The target is a transposase zinc-binding domain-containing protein from Actinobacteria bacterium 13_2_20CM_2_71_6, possibly just one domain of it: MTGGFSGDTAAVNPIAEIFDFAGQVTGQPPTRVEIQLAVRAVCVHAAESWQHGMFCANCHVRFPCRLHRWGCRVLAAAGWSEETVAAVCADFRRTGCPPWELPPTESGTA

The starting binder is a nanobody: QVQLVESGGGLVQPGRSLRLSCAASGYTVSNYANAWYRQAPGKQRELVASIFRSGNTNYADSVKGRFTISRDNGKNTVYLQMNSLKPEDTAVYYCNVNLGGYWGQGTQVTVSS

In silico complex, binder last:
Amino acid sequence: MTGGFSGDTAAVNPIAEIFDFAGQVTGQPPTRVEIQLAVRAVCVHAAESWQHGMFCANCHVRFPCRLHRWGCRVLAAAGWSEETVAAVCADFRRTGCPPWELPPTESGTA
Amino acid sequence: QVQLVESGGGLVQPGRSLRLSCAASGYTVSNYANAWYRQAPGKQRELVASIFRSGNTNYADSVKGRFTISRDNGKNTVYLQMNSLKPEDTAVYYCNVNLGGYWGQGTQVTVSS
């Protein structure tokens, strides 16, 4: 019932637990800045595969690191699914385009 | 100044379709992530659909297969095509830039028989 061959105990993933818990919490939504920082955190502190496990690409500790977990908690509170977090991270890895950058960073665009 | 103006909401019967538009100014829609959120009465605001700078999209489970986000770079507009509408889709829909940045005023969608 481990290793994903059975569905009964598939919830040993600490990221999945974050999204399960956040779905039960009601409260004030994260601020715009918190969401921006959370998106950066999950994308920069992404999983990196090694022969003996998954490690944080930025911290080099076992994935998920504290900042990745924090980012997931913020995004879950903002209404994101685990799949959305994974999608945005994969998009950043593929393209190098930071999804956390804000328009308008130029003071004269308004 | 970033401005987002939603339009296209209304009252429709279950099973019908609507297309929401978000006319953006003050930035180029293709240079940033854009999203649609919705908020039903008494509920928290929910991310419904996102389109990334790359053109990749993502959706909430509750709308997958029914809703499609797109953009028209020539009109600097983001769209949400909503098919097979259900009463539980009733909400104010908000256009958003950068997945949490600036918000529009919202457009009401009501799905009722």

The site has a helical part and a proline-rich loop. On the helical part, the binder's CDR2 meets target T84, A87, V88 and D91. Along the loop, CDR1, CDR3 and the binder's N-terminus gather around target L102 and P103, while CDR3 also reaches target W80. Residues are numbered sequentially along each chain, not by an antibody scheme. Every structure and outcome here is computed, and none has been measured in an assay.

## Trial 1: F52M and L99T

Binder F52 lies against target A87, V88 and D91, and binder L99 against target W80. Here is the call for F52M with L99T: predicted binding is down. The variant cannot be placed reliably on the target. Trading a rigid ring for a flexible chain, and leucine for a smaller polar residue, probably weakens nonpolar contact, though either change could be responsible.

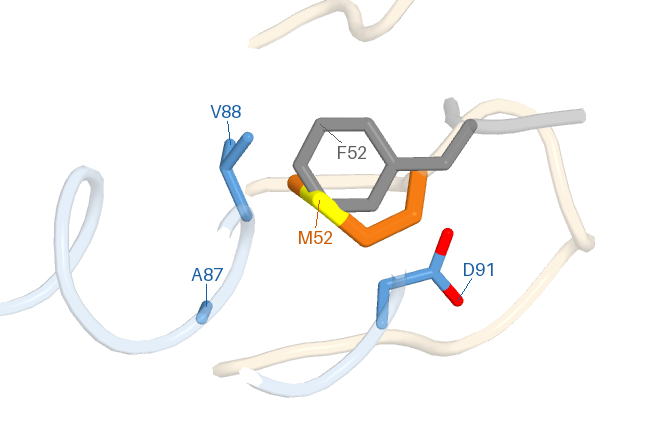
F52M beside target A87, V88 and D91, with the old side chain gray, the new one orange and target residues blue. In every panel, a dashed line is a polar contact in that particular model; some don't hold up in repeat predictions, and the text doesn't count them.

## Trial 2: Y32L and S54L

Binder Y32 rests on target L102 and P103, and binder S54 hydrogen-bonds to target D91. If we introduce Y32L and S54L, we can expect looser binding. No dependable binding geometry emerges. Leucine offers neither a flat ring for the proline nor a hydroxyl for the aspartate, and both losses may matter.

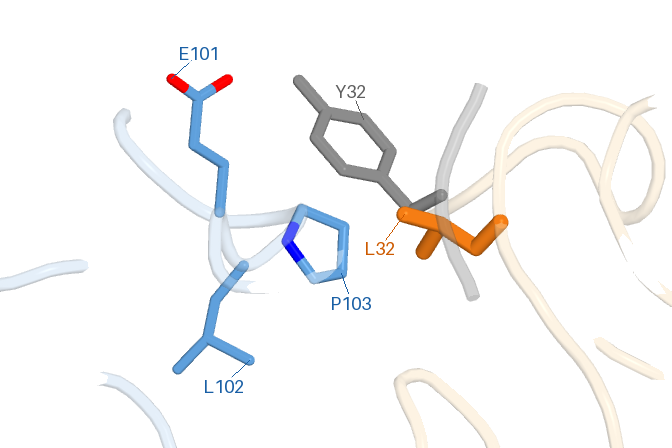
Y32L with target E101, L102 and P103.

## Trial 3: F52D and R53D

Beside the contact of binder F52 with target A87, V88 and D91, binder R53 touches target C97. Relative to the best design so far, F52D with R53D is predicted to disfavor complex formation. The variant's position is uncertain. The new carboxylates would sit near target D91, so repulsion may compound the loss of the phenyl ring.

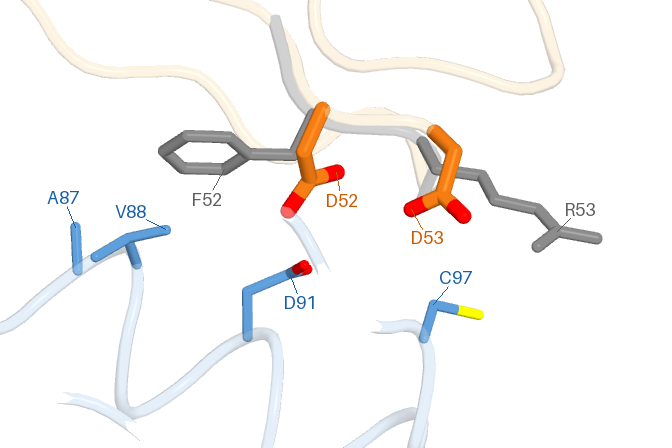
F52D and R53D laid onto the earlier pose, with target A87, V88, D91 and C97.

## Trial 4: G100Y

Binder G100, in CDR3, only grazes target R32 and I35. When it comes to G100Y, predicted binding gets much better, and the change is carried forward.

The tyrosine nestles among target R32, I35, Q36, V39, W80 and L102 and hydrogen-bonds to the backbone of target W100. Binder Y102 also gains a hydrogen bond, to the backbone of target P103. The ring appears to fill space that glycine leaves empty, joining the target's helix and loop in one contact while satisfying a backbone polar group.

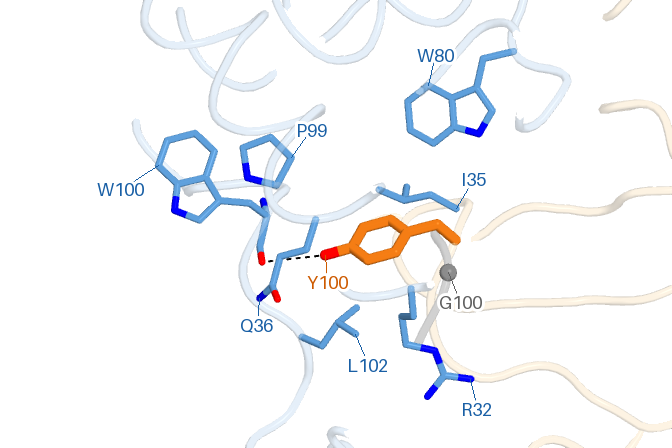
G100Y among target R32, I35, Q36, W80, W100 and L102.

## Trial 5: Y32N and Y102I

Binder Y32 covers target L102 and P103. Binder Y102 touches target R32, P103 and T105, and bonds to the P103 backbone. Y32N with Y102I, placed in the best design so far, seems unfavorable to predicted binding. The nanobody adopts a different pose, in which its N32 merely brushes target E106 and its I102 finds no lasting partner. The tyrosines may together hold the target loop in register.

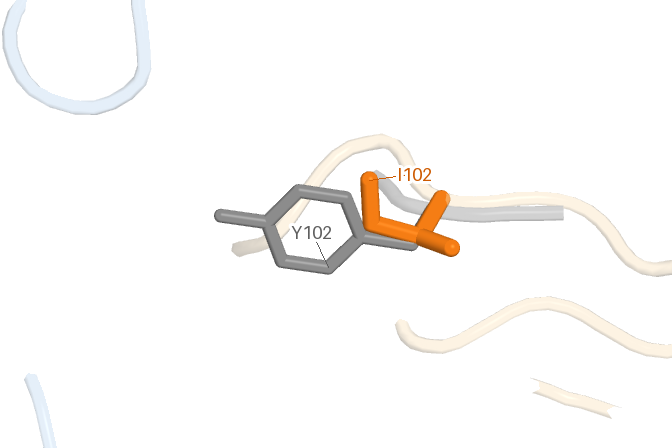
Y102I with the old binder laid onto the new pose, and no target residue near enough to draw.

## Trial 6: N56D and N98E

Binder N56 lightly touches target R94. Binder N98 hydrogen-bonds to the backbone of target P99 and E101 and leans on target L102. The call for N56D with N98E: predicted binding is sharply down. No credible complex forms in the model. A glutamate side chain cannot donate hydrogen bonds as an amide does, which makes N98E the likelier cause, although it is not tested alone.

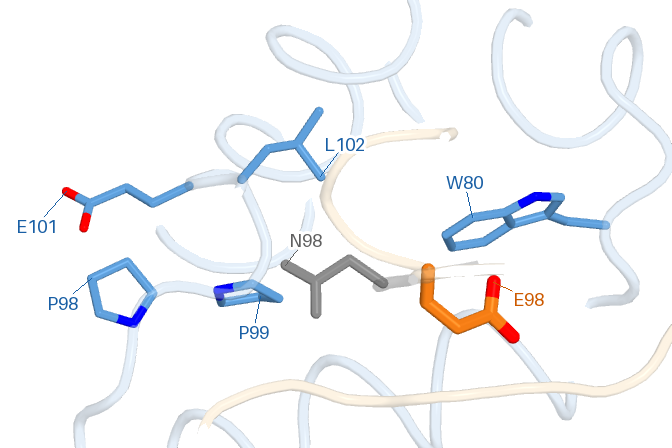
N98E laid onto the earlier pose, with target W80, P99, E101 and L102.

## Trial 7: G101S

Binder G101 makes only glancing contact with target R32 and L102. If we introduce G101S, the model shows much looser binding. The variant has no well-defined placement, and such faint contacts do not explain why. Glycine may permit a backbone shape or a close approach that seats the neighboring binder Y100.

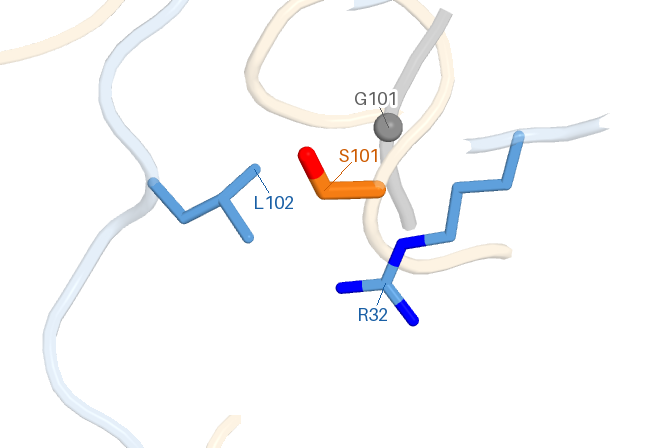
G101S beside target R32 and L102.

## Trial 8: R53D

Binder R53 touches target C97, close to target D91. Relative to the best design so far, R53D is predicted to strongly disfavor complex formation. Its docking is unresolved. With binder F52 intact, this change is enough by itself, plausibly because a short acidic side chain faces another acid and offers little nonpolar surface.

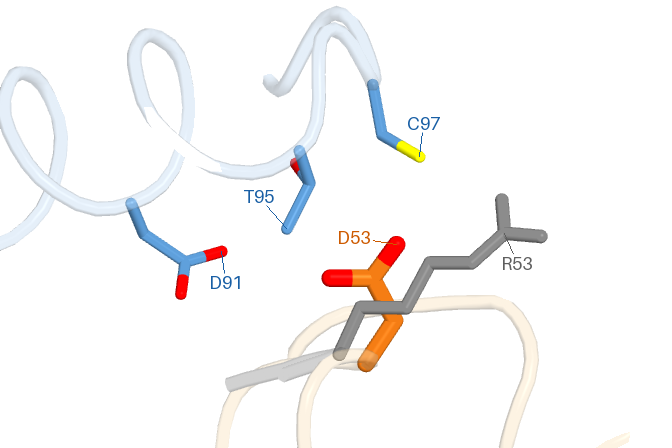
R53D with target D91, T95 and C97.

## Trial 9: R53Y and N58Y

Binder R53 contacts target C97, and binder N58 contacts target A87. With R53Y and N58Y, predicted binding stays about where it was, and neither is kept. Binder Y53 reaches target T95 as well as C97, while binder Y58 meets target E83 instead of A87. Position 53 apparently does not require a positive charge, though gains and losses could cancel within the pair.

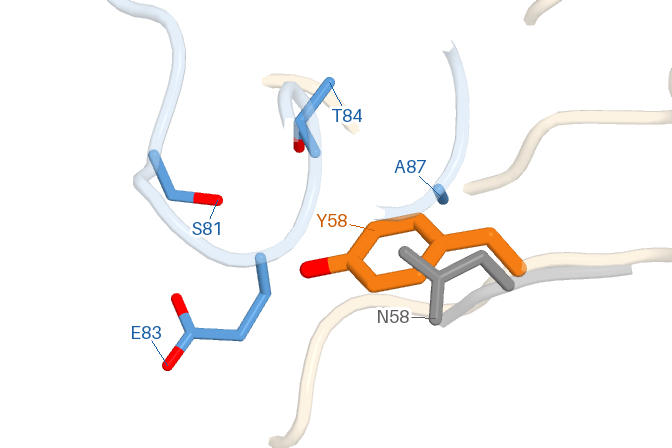
N58Y with target S81, E83, T84 and A87.

## Trial 10: Y32H and F52Y

Binder Y32 sits on target L102 and P103, and binder F52 on target A87, V88 and D91. It seems from the calculation that Y32H with F52Y is highly unfavorable to binding. The complex cannot be modelled with confidence. Both positions stay aromatic but become more polar. Histidine may cover the loop poorly, or the added hydroxyl may crowd the helix.

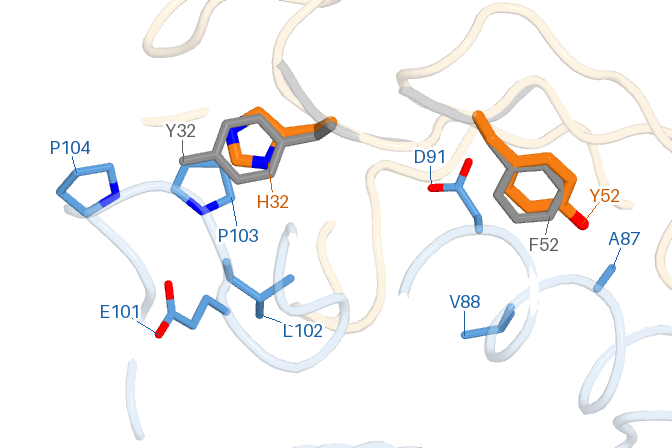
F52Y and Y32H laid onto the earlier pose, with target A87, V88, D91, L102 and P103.

## Trial 11: Y32I and Y100L

Binder Y32 contacts target L102 and P103, while binder Y100 spans the space between target I35, W80 and L102 and bonds to the loop backbone. Here is the call for Y32I with Y100L: computed binding is far down.

Binder I32 retains only target P103, and binder L100 only target R32 and L102, without the hydrogen bond. The pose shifts, and binder V2, Y27 and V97 all leave target P103. New contacts from binder N31, N98 and L99 do not compensate. Nonpolar character alone seems a poor substitute for this pair of rings.

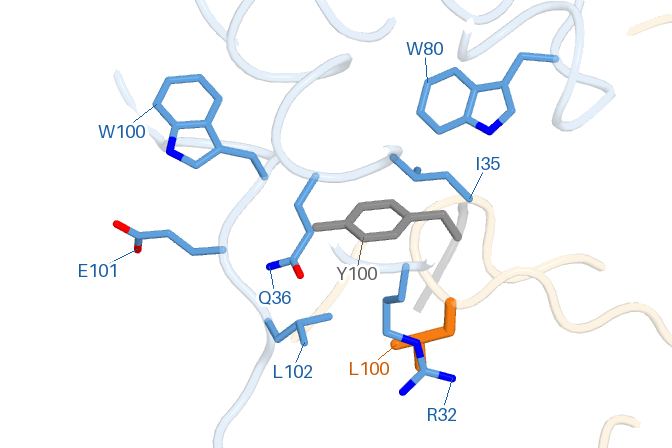
Y100L among target R32, I35, Q36, W80, W100 and L102.

## Trial 12: N34S and Y100N

Binder N34 has no persistent target contact, whereas binder Y100 is extensively engaged. If we introduce N34S and Y100N, we can expect far looser binding. Binder S34 remains unengaged, and N100 touches only target I35. Binder N98 loses target L102, though binder L47 picks up target W80. Asparagine is probably too small to fill the tyrosine's place, but a structural effect of N34S cannot be excluded.

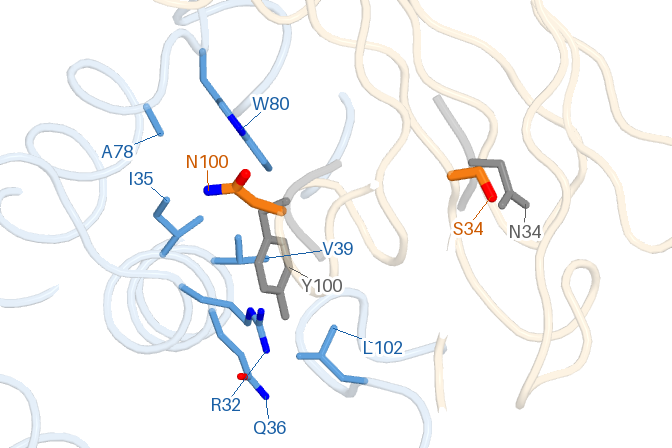
Y100N and N34S, with target R32, I35, Q36, V39, W80 and L102.

## Trial 13: S54T and Y100E

Binder S54 hydrogen-bonds to target D91, and binder Y100 to the backbone of target W100. Relative to the best design so far, S54T with Y100E seems in the model to disfavor complex formation severely. No trustworthy pose results. Threonine preserves a hydroxyl, so suspicion falls on the glutamate, which would bring a charge among target I35, W80 and L102.

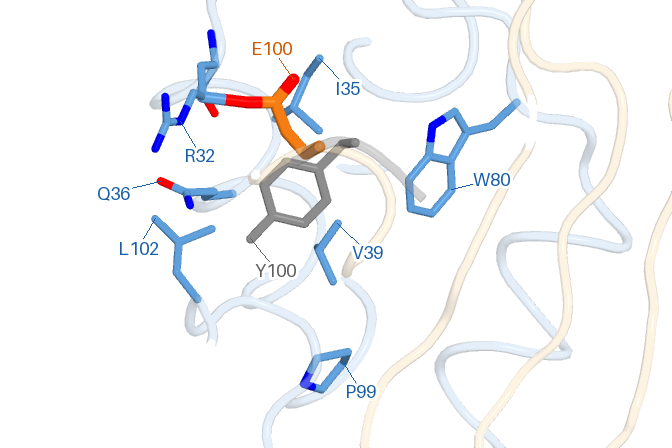
Y100E with target R32, I35, Q36, V39, W80 and L102.

## Trial 14: A33I and S54T

Binder A33 makes no steady contact, and binder S54 bonds to target D91. Now, when it comes to A33I with S54T, predicted binding gets better, and both changes are kept.

Binder I33 reaches target V88, and binder T54 lies against target R94 in place of the serine's hydrogen bond. Binder R53 now forms a salt bridge and a backbone hydrogen bond with target D91, and bonds to the backbone of target C97. Binder D61 no longer sits near the like-charged target E83. Added nonpolar contact and a better-seated CDR2 may both contribute. That threonine is accommodated here further implicates Y100E in trial 13.

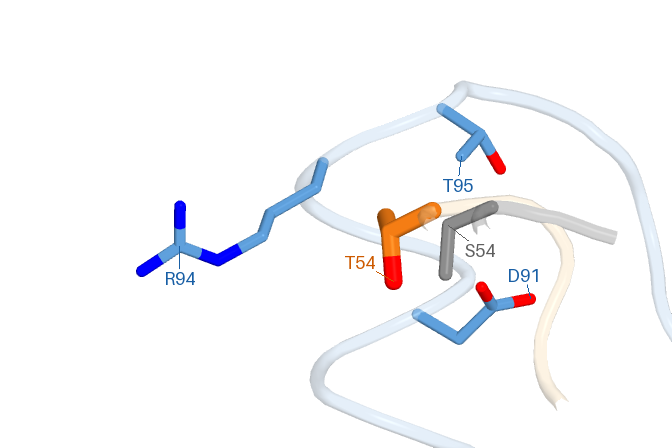
S54T beside target D91, R94 and T95.

## Trial 15: I33E and N58Y

Binder I33 touches target V88, while binder N58 skims target E83 and A87. I33E with N58Y, placed in the best design so far, is predicted to be very unfavorable to binding. The variant finds no convincing placement. Since N58Y was tolerated in trial 9, the likelier problem is a carboxylate set against target V88 and near target D91.

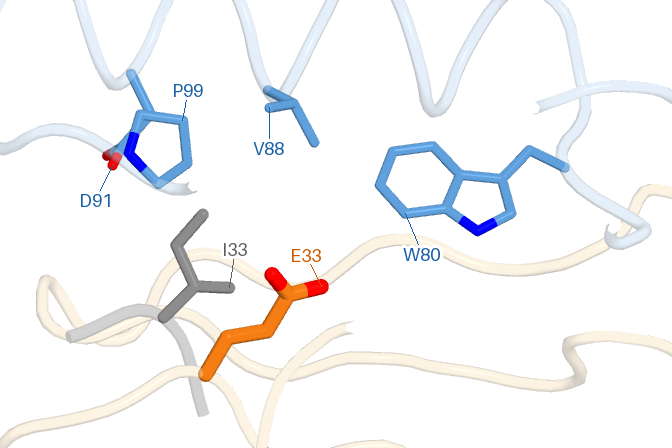
I33E with target W80, V88, D91 and P99.

## Trial 16: N34M and R53I

Binder N34 stays clear of the target, while binder R53 has its salt bridge to target D91 and its bond to target C97. The call for N34M with R53I: predicted binding is up, and both are carried forward.

Binder I53 gives up those two interactions but keeps the backbone bond to target D91 and fits against target T95 and C97. Binder T54 gains a hydrogen bond to target D91. Binder Y100 adds one to the backbone of target P99 while losing target V39. Nonpolar contact may serve position 53 as well as charge does. Binder M34 has no stable target contact, so any contribution from it is presumably indirect.

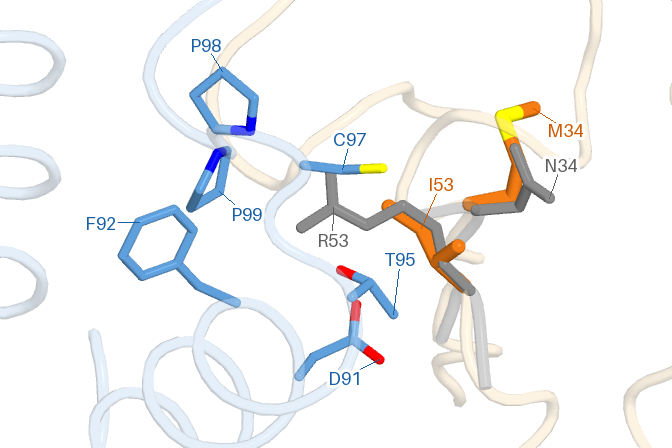
R53I and N34M, with target D91, F92, T95, C97, P98 and P99.

## Trial 17: F52K and I53H

Binder F52 covers target A87, V88 and D91, and binder I53 adjoins target T95 and C97. If we introduce F52K and I53H, the prediction is much looser binding. The binding mode is left undetermined. Lysine could in principle pair with target D91, but making both positions polar probably sacrifices more than such a pairing returns.

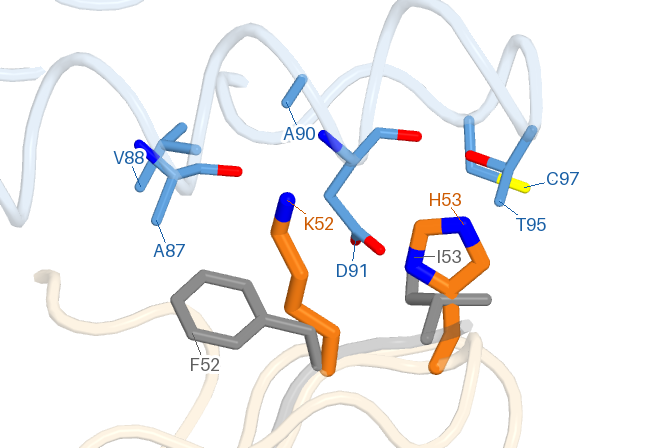
I53H and F52K laid onto the earlier pose, with target A87, V88, D91, T95 and C97.

## Trial 18: Y27F and Y32F

Binder Y27 and Y32 both touch target P103, and Y32 also meets target L102. Relative to the best design so far, Y27F with Y32F seems to leave predicted complex formation essentially unaffected, so the tyrosines stay. The phenylalanines make the same contacts, suggesting that the rings do the work and the hydroxyls are dispensable.

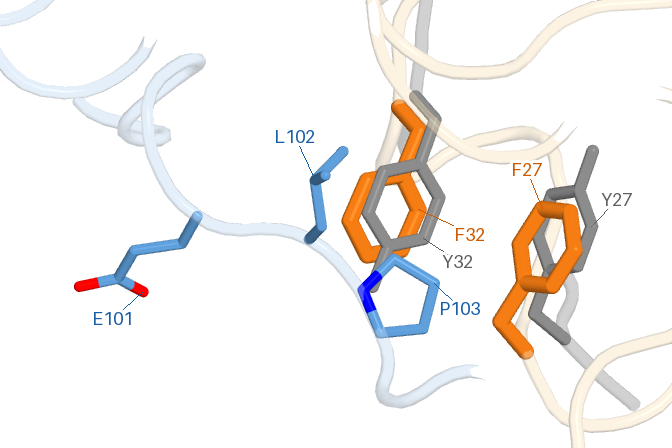
Y32F and Y27F with target E101, L102 and P103.

## Trial 19: Y32H and Y100E

Binder Y32 lies on target L102 and P103, and binder Y100 fills its niche, bonding to the backbone of target P99 and W100. When it comes to Y32H with Y100E, predicted binding gets much worse. No reliable complex emerges. Each change has already appeared in a poorly performing pair, and both put a more polar group against largely nonpolar surface, but their separate costs remain unknown.

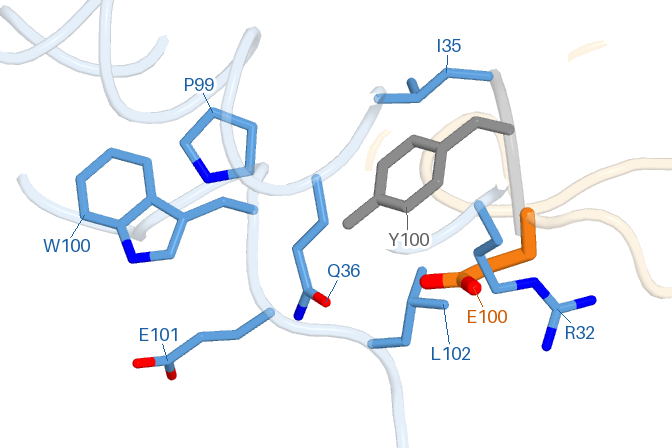
Y100E laid onto the earlier pose, with target R32, I35, Q36, P99, W100 and L102.

## What the target asks of a binder

The best design overall is that of trial 16, carrying A33I, N34M, R53I, S54T and G100Y. It is predicted to bind far better than the starting nanobody, with a confidently modelled interface.

Its sequence is: QVQLVESGGGLVQPGRSLRLSCAASGYTVSNYIMAWYRQAPGKQRELVASIFITGNTNYADSVKGRFTISRDNGKNTVYLQMNSLKPEDTAVYYCNVNLYGYWGQGTQVTVSS

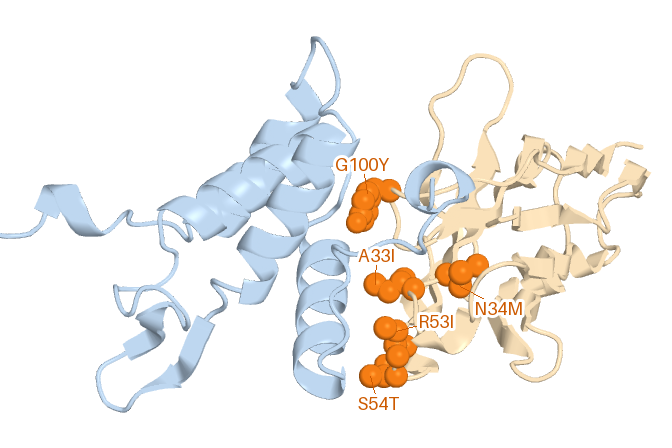
The final complex, with the target pale blue, the binder pale orange and the side chains that differ from the start as orange spheres.

Above all, the predictions favor tyrosine at binder position 100, where it lies among target R32, I35, Q36, W80 and L102 and hydrogen-bonds to the loop backbone. Around it they favor keeping binder G101, along with N98 for its backbone bonds and L99 against target W80.

Around target P103, they favor aromatic rings: tyrosine or phenylalanine at binder positions 27 and 32, and tyrosine at 102. Near target V88 and D91, they favor binder F52, a nonpolar I33, an uncharged bulky residue such as I53 against target T95 and C97, and a small hydroxyl residue such as T54 to bond with the aspartate. Binder M34 accompanies an improvement but has no demonstrated role.

The predictions argue against acidic side chains at binder position 53 and, on the evidence of paired changes, at 33, 52, 98 and 100. They also discourage serine at 101, and smaller or more polar replacements for the rings at 32, 52 and 100.